Nanobody substitutions against small archaeal modifier protein 2

The target, small archaeal modifier protein 2 from Methanosarcinaceae (possibly one domain of it): MSKKVHVRIQAGALCGAMEEISEQTVEIGENLTYENLLDILGINDGTVIVLNEGNAVPLDGIISSDKLTVMRVVSGG

The starting nanobody: QVQLQESGGGLVQAGGSLRLSCAASGSISYDAINGWYRQAPGKQREFVAISVGDYELYAGSVKGRFTISRDNAKNTVYLQMNSLEPEDTAVYYCNVRQNGQSYWGQGTQVTVSA

Computed backbone of the complex, before any changes:
Amino acid sequence: MSKKVHVRIQAGALCGAMEEISEQTVEIGENLTYENLLDILGINDGTVIVLNEGNAVPLDGIISSDKLTVMRVVSGG
Amino acid sequence: QVQLQESGGGLVQAGGSLRLSCAASGSISYDAINGWYRQAPGKQREFVAISVGDYELYAGSVKGRFTISRDNAKNTVYLQMNSLEPEDTAVYYCNVRQNGQSYWGQGTQVTVSA
């Protein structure tokens, strides 16, 4: 059974600004992990924190919510 | 390959303090995402604290009581836990993510008695 997950991608703000970058809905299988989702989205899991209602999730966990925030915490050079 | 070893857990009375350590066998980069998670019996593992560079994020239930920190010279991540409550009882796990890899420690038991 598949489910839809709403993903909000935003830039992290440490001392200044937080901007919403994009939103999208992704259809996933039942046993997909957060790191699998990041791979599908083409996002390096070393550069982001995934939040469920403000709480970070362990990336090897099975996705258990229908709304997630991916916050960029590292910008590449 | 980085190996992580937690230490500093134990039995403490409510209101007490503990400092957990997470020693890494190799270098932890400045951009590494360092985290602490915990799992109480019969519950799922939950987020406690994350740091990356100067950015820190805490679970609401520990904010103001717990502090994550890092000593780069010792390749060690810390969790200072103050004003401990019985609800903080859990196995605490260290996590480090860097260079596209995720590393976990084996966990250290923290037990807070009333």

The site combines hydrophobic strand residues, including target Ile49 and Val73, with loops carrying target Asp45, Pro58 and Asp60. At the start, the nanobody's CDR1 and CDR2 loops cover the hydrophobic patch, its framework lies along the target's Asn55 to Asp60 loop, and Arg97 in its CDR3 hydrogen-bonds to the target backbone. Numbering is sequential along each chain and follows no antibody scheme. All structures and outcomes here are computer predictions, not measurements.

Q: What happens with p.Ile50Leu in CDR2 and p.Gly100Ser in CDR3?

A: The predicted effect is positive, and this mutant becomes the best design so far. Leu50 rests against target Ile49, as isoleucine did, and binder Ile33 now joins it there. Where glycine only grazed target Asp45, Ser100 hydrogen-bonds to target Asn44. Either the adjusted packing or the new polar contact could be responsible.

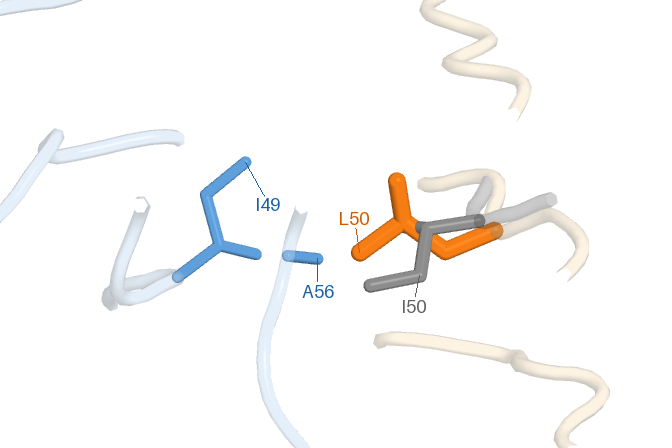
Binder p.Ile50Leu beside target Ile49 and Ala56, with the old side chain gray, the new one orange and target residues blue. These views use one predicted model apiece and draw its polar contacts as dashes; a bond that most other predictions lack is treated as absent in the text.

Q: How does p.Ser100Lys in CDR3 compare?

A: Computed binding is about the same, so serine stays. Lysine trades the hydrogen bond to target Asn44 for packing against that residue, apparently an even exchange.

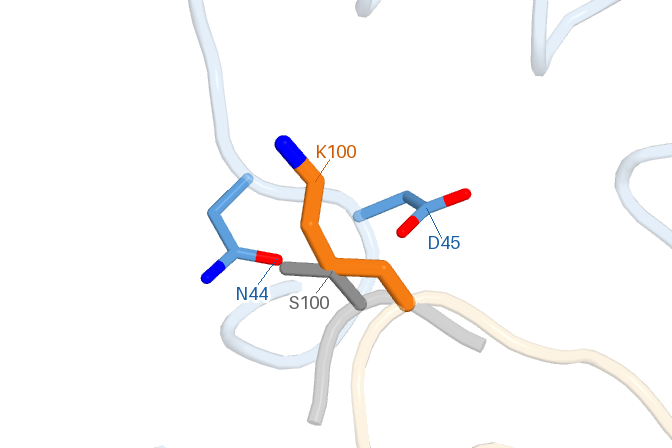
Binder p.Ser100Lys with target Asn44 and Asp45.

Q: What about p.Asp31Phe in CDR1 with p.Arg97Glu in CDR3?

A: This is a large predicted loss, and neither is kept. Asp31 lay against target Val74, while Arg97 bonded to the backbone of target Asp45 and Val48 and leaned on target Leu59. The mutant cannot be placed reliably. Glutamate cannot donate arginine's hydrogen bonds and brings negative charge to an acidic region, a plausible cause, though Phe31 may contribute.

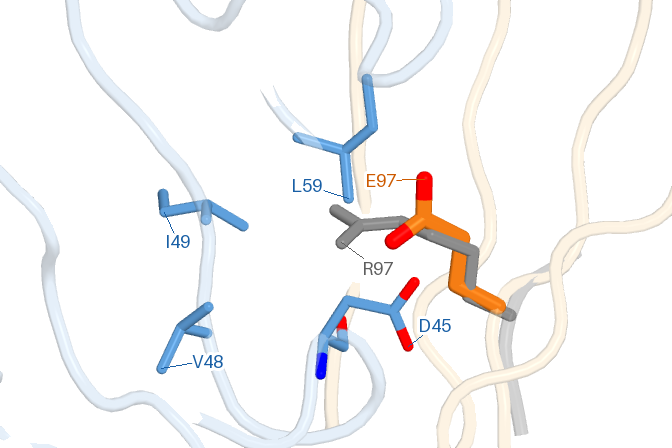
Binder p.Arg97Glu, overlaid on the earlier pose, with target Asp45, Val48, Ile49 and Leu59.

Q: What comes of p.Gly53Leu in CDR2 plus p.Asn99Gly and p.Ser100Lys in CDR3?

A: Computed binding goes up, and all three are carried forward. Binder positions 53 and 99 had no stable contacts; now Leu53 meets the hydrophobic target Leu14, and Gly99 brushes target Asp45 and Gly46. Lys100 replaces serine's hydrogen bond with salt bridges to target Asp39 and Asp45. Since lysine alone made no difference, the flexible glycine may help it reach these acids, or Leu53 may supply the gain.

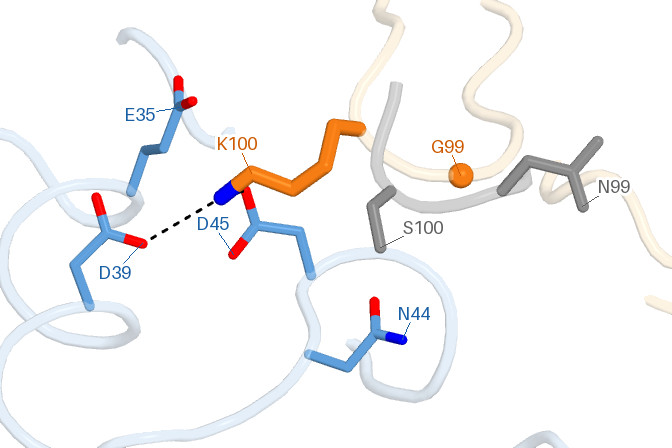
Binder p.Ser100Lys and p.Asn99Gly with target Glu35, Asp39, Asn44 and Asp45.

Q: How do p.Arg97Gly and p.Lys100Asn, both in CDR3, fare?

A: The mutant greatly underperforms in silico and is set aside. It has no dependable pose. Two positive charges facing an acidic surface disappear, along with the side chains that made the backbone hydrogen bonds and salt bridges. That probably explains the loss, but their shares cannot be separated.

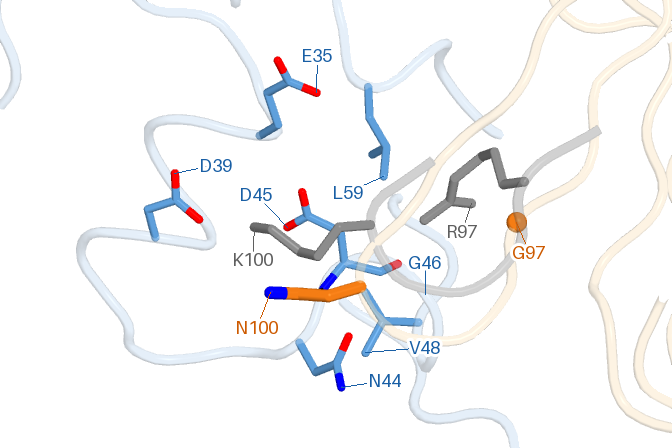
Binder p.Lys100Asn and p.Arg97Gly with target residues including Asp39, Asp45, Val48 and Leu59.

Q: What does p.Lys100Arg do?

A: The predicted effect is neutral, and lysine remains. Arginine keeps the charge but only skims target Asp39, without lysine's salt bridges. This suggests that those particular bridges are dispensable, at least while a positive charge stays nearby.

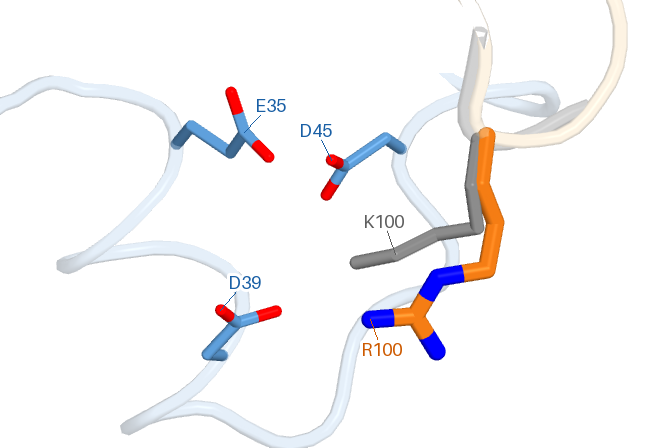
Binder p.Lys100Arg with target Glu35, Asp39 and Asp45.

Q: And p.Leu50Phe in CDR2?

A: It is a far poorer predicted binder, so leucine stays. Phenylalanine still meets target Ile49 and also reaches target Ala56, so the contacts alone do not explain the drop. A rigid aromatic ring may be too bulky for this part of the interface.

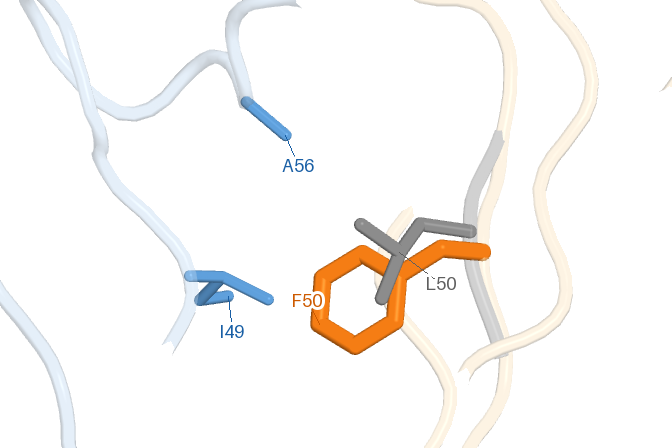
Binder p.Leu50Phe with target Ile49 and Ala56.

Q: What follows from p.Ser102His in CDR3?

A: A predicted gain follows, and histidine joins the best design so far. Serine had no lasting contact, whereas His102 hydrogen-bonds to Glu35 on a target helix and lies against target Leu59 and Asp60. Its larger, polar ring seems to span a gap that serine could not. Elsewhere, binder Lys100 gains a salt bridge to target Glu35, and binder Tyr55 reaches target Ala13.

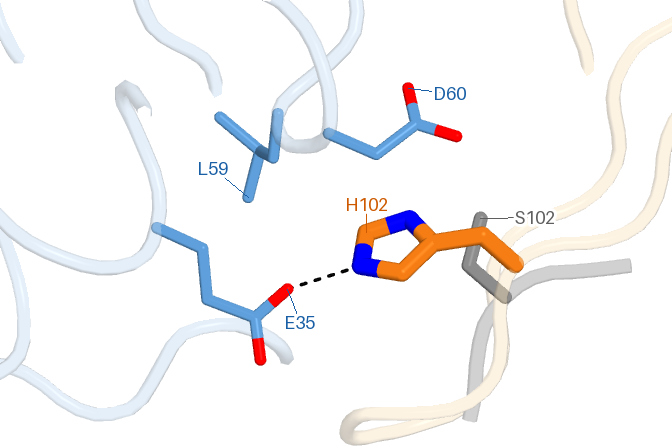
Binder p.Ser102His with target Glu35, Leu59 and Asp60.

Q: What if p.Asp54Ile in CDR2 accompanies p.Arg97Pro and p.Gly99Phe in CDR3?

A: Computed binding goes down sharply, and none is retained. Pro97 cannot make arginine's backbone hydrogen bonds and merely grazes target Asp45 and Gly46. Ile54 and Phe99 lose their predecessors' light contacts. CDR2 also gives up packing on target Ala13, Leu14 and Met71, although the framework gains some on target Val57 and Asp60. Losing Arg97 is a likely cause, but is not isolated.

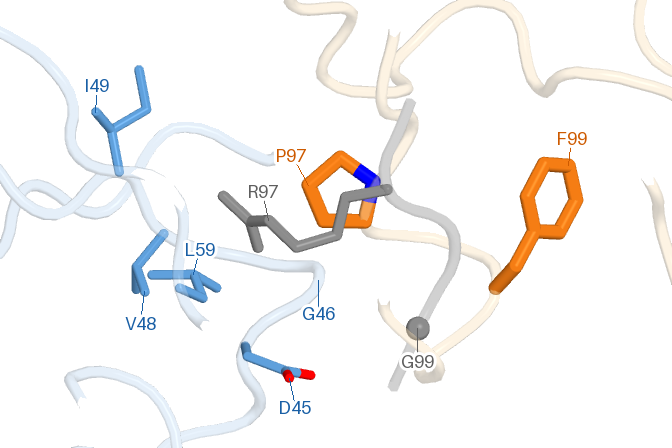
Binder p.Arg97Pro and p.Gly99Phe with target residues including Asp45, Gly46, Val48 and Leu59.

Q: How does p.Leu50Tyr in CDR2 perform?

A: The predicted effect is strongly negative, and leucine is kept. Leucine sat against target Ile49, but the tyrosine mutant finds no trustworthy pose. Together with the phenylalanine result, this points to limited room for an aromatic ring.

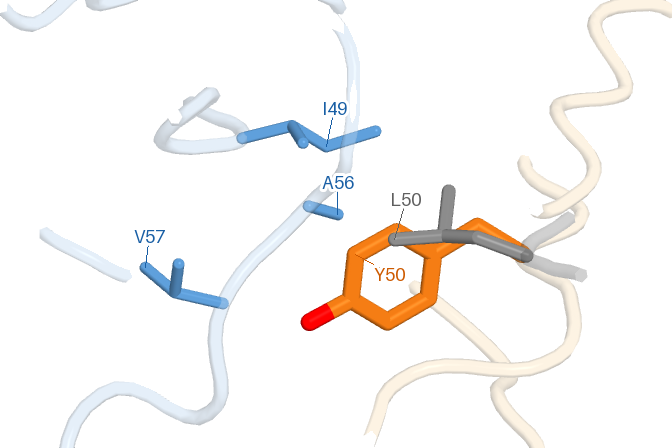
Binder p.Leu50Tyr with target Ile49, Ala56 and Val57.

Q: What is the effect of p.Ile33Val in CDR1?

A: It outperforms the best design so far in silico and replaces it. Valine, one carbon smaller, exchanges packing on target Ile49 for light touches there and at target Gly46 and Thr47. Binder Val52 and Leu53 now settle on target Thr47, and Leu53 also on target Val73. Binder Leu53 and Tyr55 leave target Leu14, and Arg97 loses its bond to target Asp45. With such mixed changes the reason is uncertain, but a smaller residue may let CDR2 sit closer to the strands.

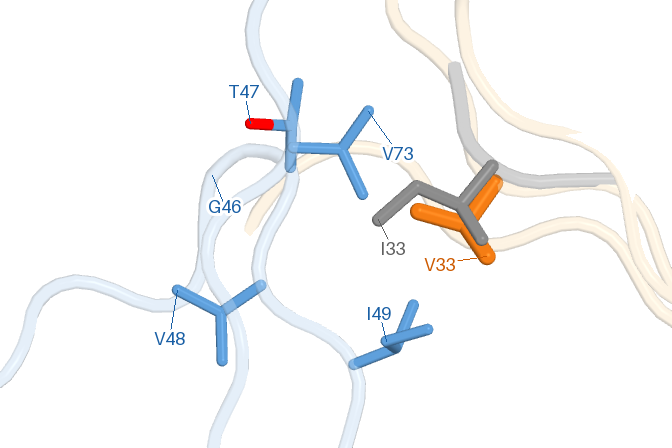
Binder p.Ile33Val with target residues including Gly46, Thr47 and Ile49.

Q: What about p.Leu53Gln and p.Leu57Phe, both in CDR2?

A: The pair gives a predicted loss and is dropped. Leu53 covered target Thr47, Val73, Val74 and Ser75; glutamine keeps the Ser75 packing and bonds to the Val74 backbone. Phe57 presses on target Ile49 and Met71, where leucine had only glancing contacts nearby, and binder Tyr55 loses those same partners. Reduced hydrophobic cover or displacement of Tyr55 may outweigh the new contacts.

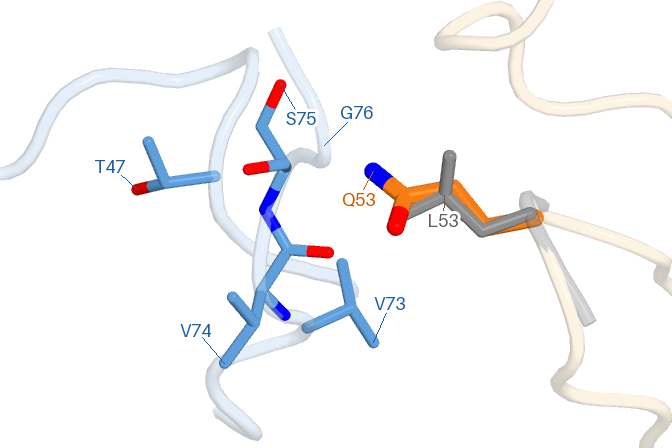
Binder p.Leu53Gln with target Thr47 and Val73 through Gly76.

Q: Where do p.Arg97Trp and p.Lys100Val in CDR3 lead?

A: They yield a much poorer predicted binder and are not adopted. In the best design so far, Arg97 bonds to the backbone of target Gly46 and Val48, and Lys100 pairs with target Asp39 and Asp45. The mutant's placement is uncertain. Uncharged, hydrophobic side chains presumably suit this polar region badly, though either substitution could dominate.

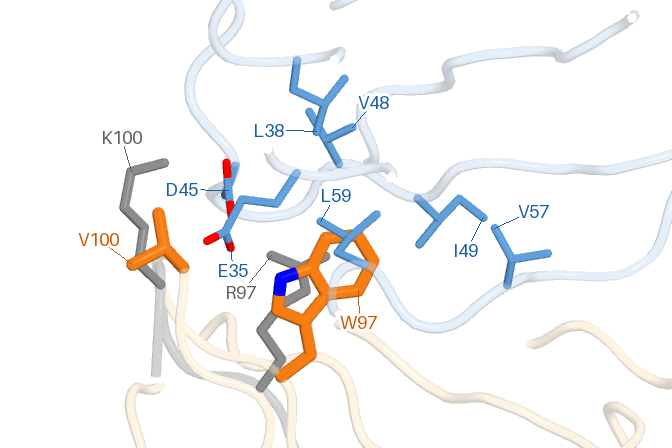
Binder p.Arg97Trp and p.Lys100Val, overlaid on the earlier pose, with target residues including Glu35, Asp45, Val48 and Leu59.

Q: What does p.Tyr55Gln in CDR2 change?

A: It makes a better predicted binder and is carried forward. Tyrosine lay on target Ile49, Met71 and Val73. Glutamine instead rests against target Ala13 and Leu14 and hydrogen-bonds to the backbone of target Leu14 and Val74. Its amide can both donate and accept hydrogen bonds, which may suit these loops. Binder Val33 also gains packing on target Ile49, while Leu53 loses it on target Val73 and Ser75.

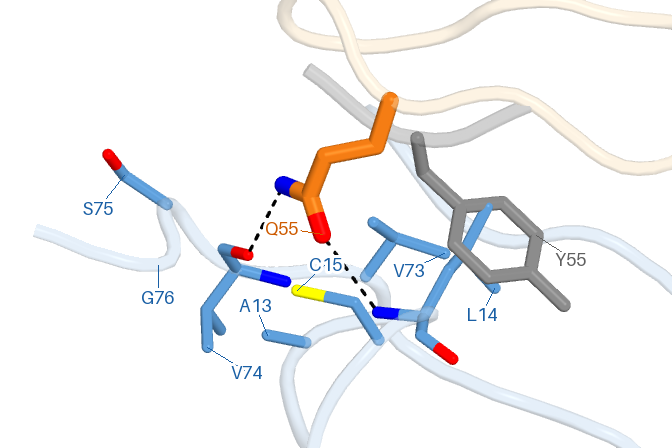
Binder p.Tyr55Gln with target residues including Ala13, Leu14, Val73 and Val74.

Q: How does p.Asp31Glu in CDR1 combine with p.Leu50Phe in CDR2?

A: Computed binding goes far down, and both are discarded. Glu31 loses aspartate's faint contacts with target Gly46 and Thr47. Phe50 again meets target Ile49 and Ala56, while binder Val33 comes away from Ile49. Phenylalanine is the likelier cause, given its earlier large loss alone.

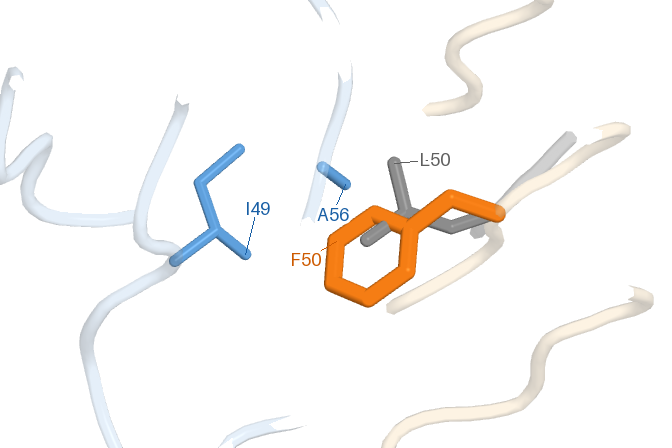
Binder p.Leu50Phe beside target Ile49 and Ala56.

Q: What happens with p.Glu56Gly in CDR2?

A: Predicted binding holds level, so glutamate stays. Both residues only brush target Leu14, suggesting that this side chain contributes little. Binder Val33 loses its packing on target Ile49 at no evident cost.

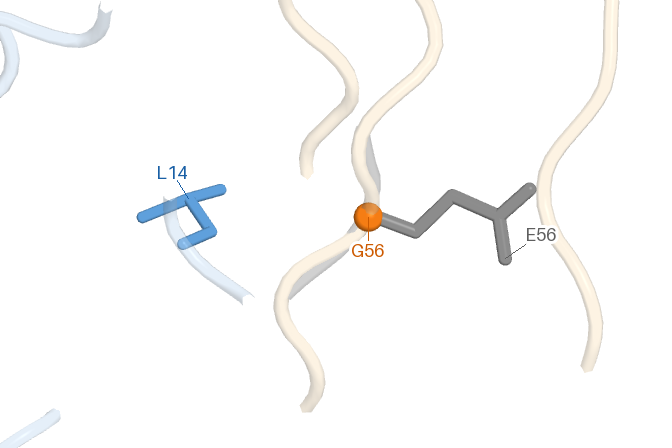
Binder p.Glu56Gly with target Leu14.

Q: And p.Ala59Pro in CDR2?

A: It performs about equally in silico, and alanine is retained. Either residue just grazes target Asn55. Binder Asp54 gains hydrogen bonds to target Ser75 and Gly76 while Val33 slips off target Ile49, changes that may cancel or simply matter little.

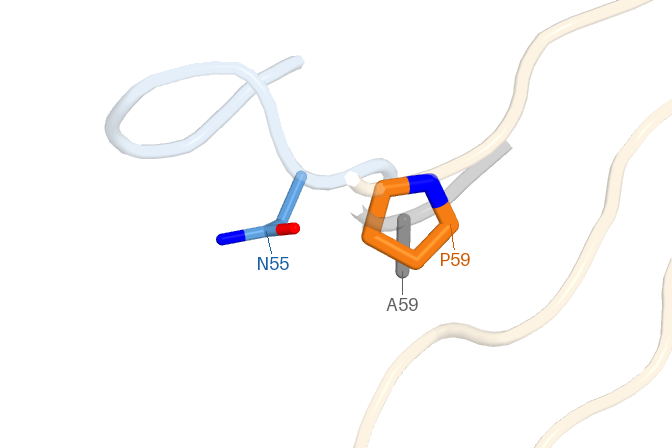
Binder p.Ala59Pro with target Asn55.

Q: What results from p.Leu57Asn and p.Ala59Phe in CDR2 with p.Gly99Arg in CDR3?

A: The predicted loss is large, and the best design so far stands. The original residues made only light contacts: Leu57 around target Ile49 and Leu51, Ala59 with target Asn55, and Gly99 with target Glu35 and Asp45. Without a reliable mutant pose, the cause stays open; added bulk, lost hydrophobicity and lost loop flexibility are all possible.

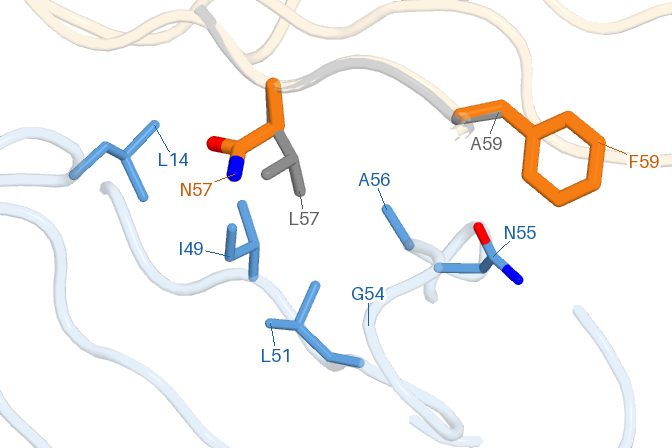
Binder p.Leu57Asn and p.Ala59Phe, overlaid on the earlier pose, with target residues including Ile49, Leu51 and Asn55.

The overall best design carries p.Ile33Val, p.Ile50Leu, p.Gly53Leu, p.Tyr55Gln, p.Asn99Gly, p.Gly100Lys and p.Ser102His. It is a far better predicted binder than the starting nanobody, and its interface is modelled with confidence.

Its sequence: QVQLQESGGGLVQAGGSLRLSCAASGSISYDAVNGWYRQAPGKQREFVALSVLDQELYAGSVKGRFTISRDNAKNTVYLQMNSLEPEDTAVYYCNVRQGKQHYWGQGTQVTVSA

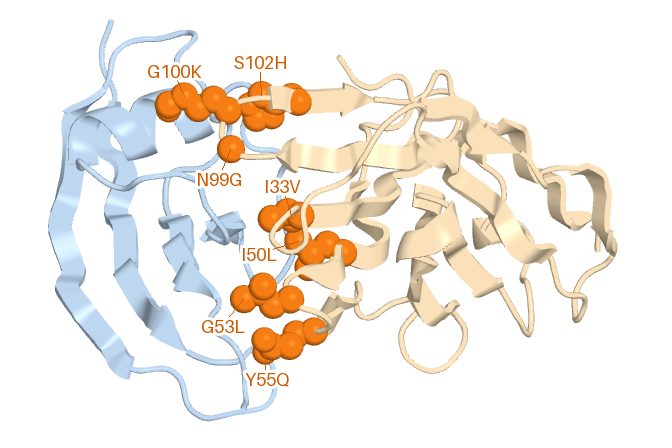
The whole final complex, with the target pale blue, the binder pale orange and side chains that differ from the start as orange spheres.

In CDR3, the predictions favor basic and polar side chains facing the target's acidic region. Arg97 appears to be an anchor on the backbone of target Gly46 and Val48: every mutant lacking it fares far worse, although each also carries other substitutions. Lysine and arginine serve about equally at position 100, next to Gly99, and histidine at 102 reaches target Glu35, Leu59 and Asp60.

Over the target's strands, the predictions favor modest aliphatic side chains, with binder Val33 and Leu50 on target Ile49 and binder Val52 and Leu53 around target Thr47. Glutamine at 55 is preferred to tyrosine and bonds to the target's loop backbone. Framework Tyr37, Phe47 and Trp104 cover the target's Asn55 to Asp60 loop, though no mutant tests them, while binder positions 56 and 59 tolerate glycine and proline respectively. The main things to avoid are an aromatic ring at position 50 and combinations that remove Arg97.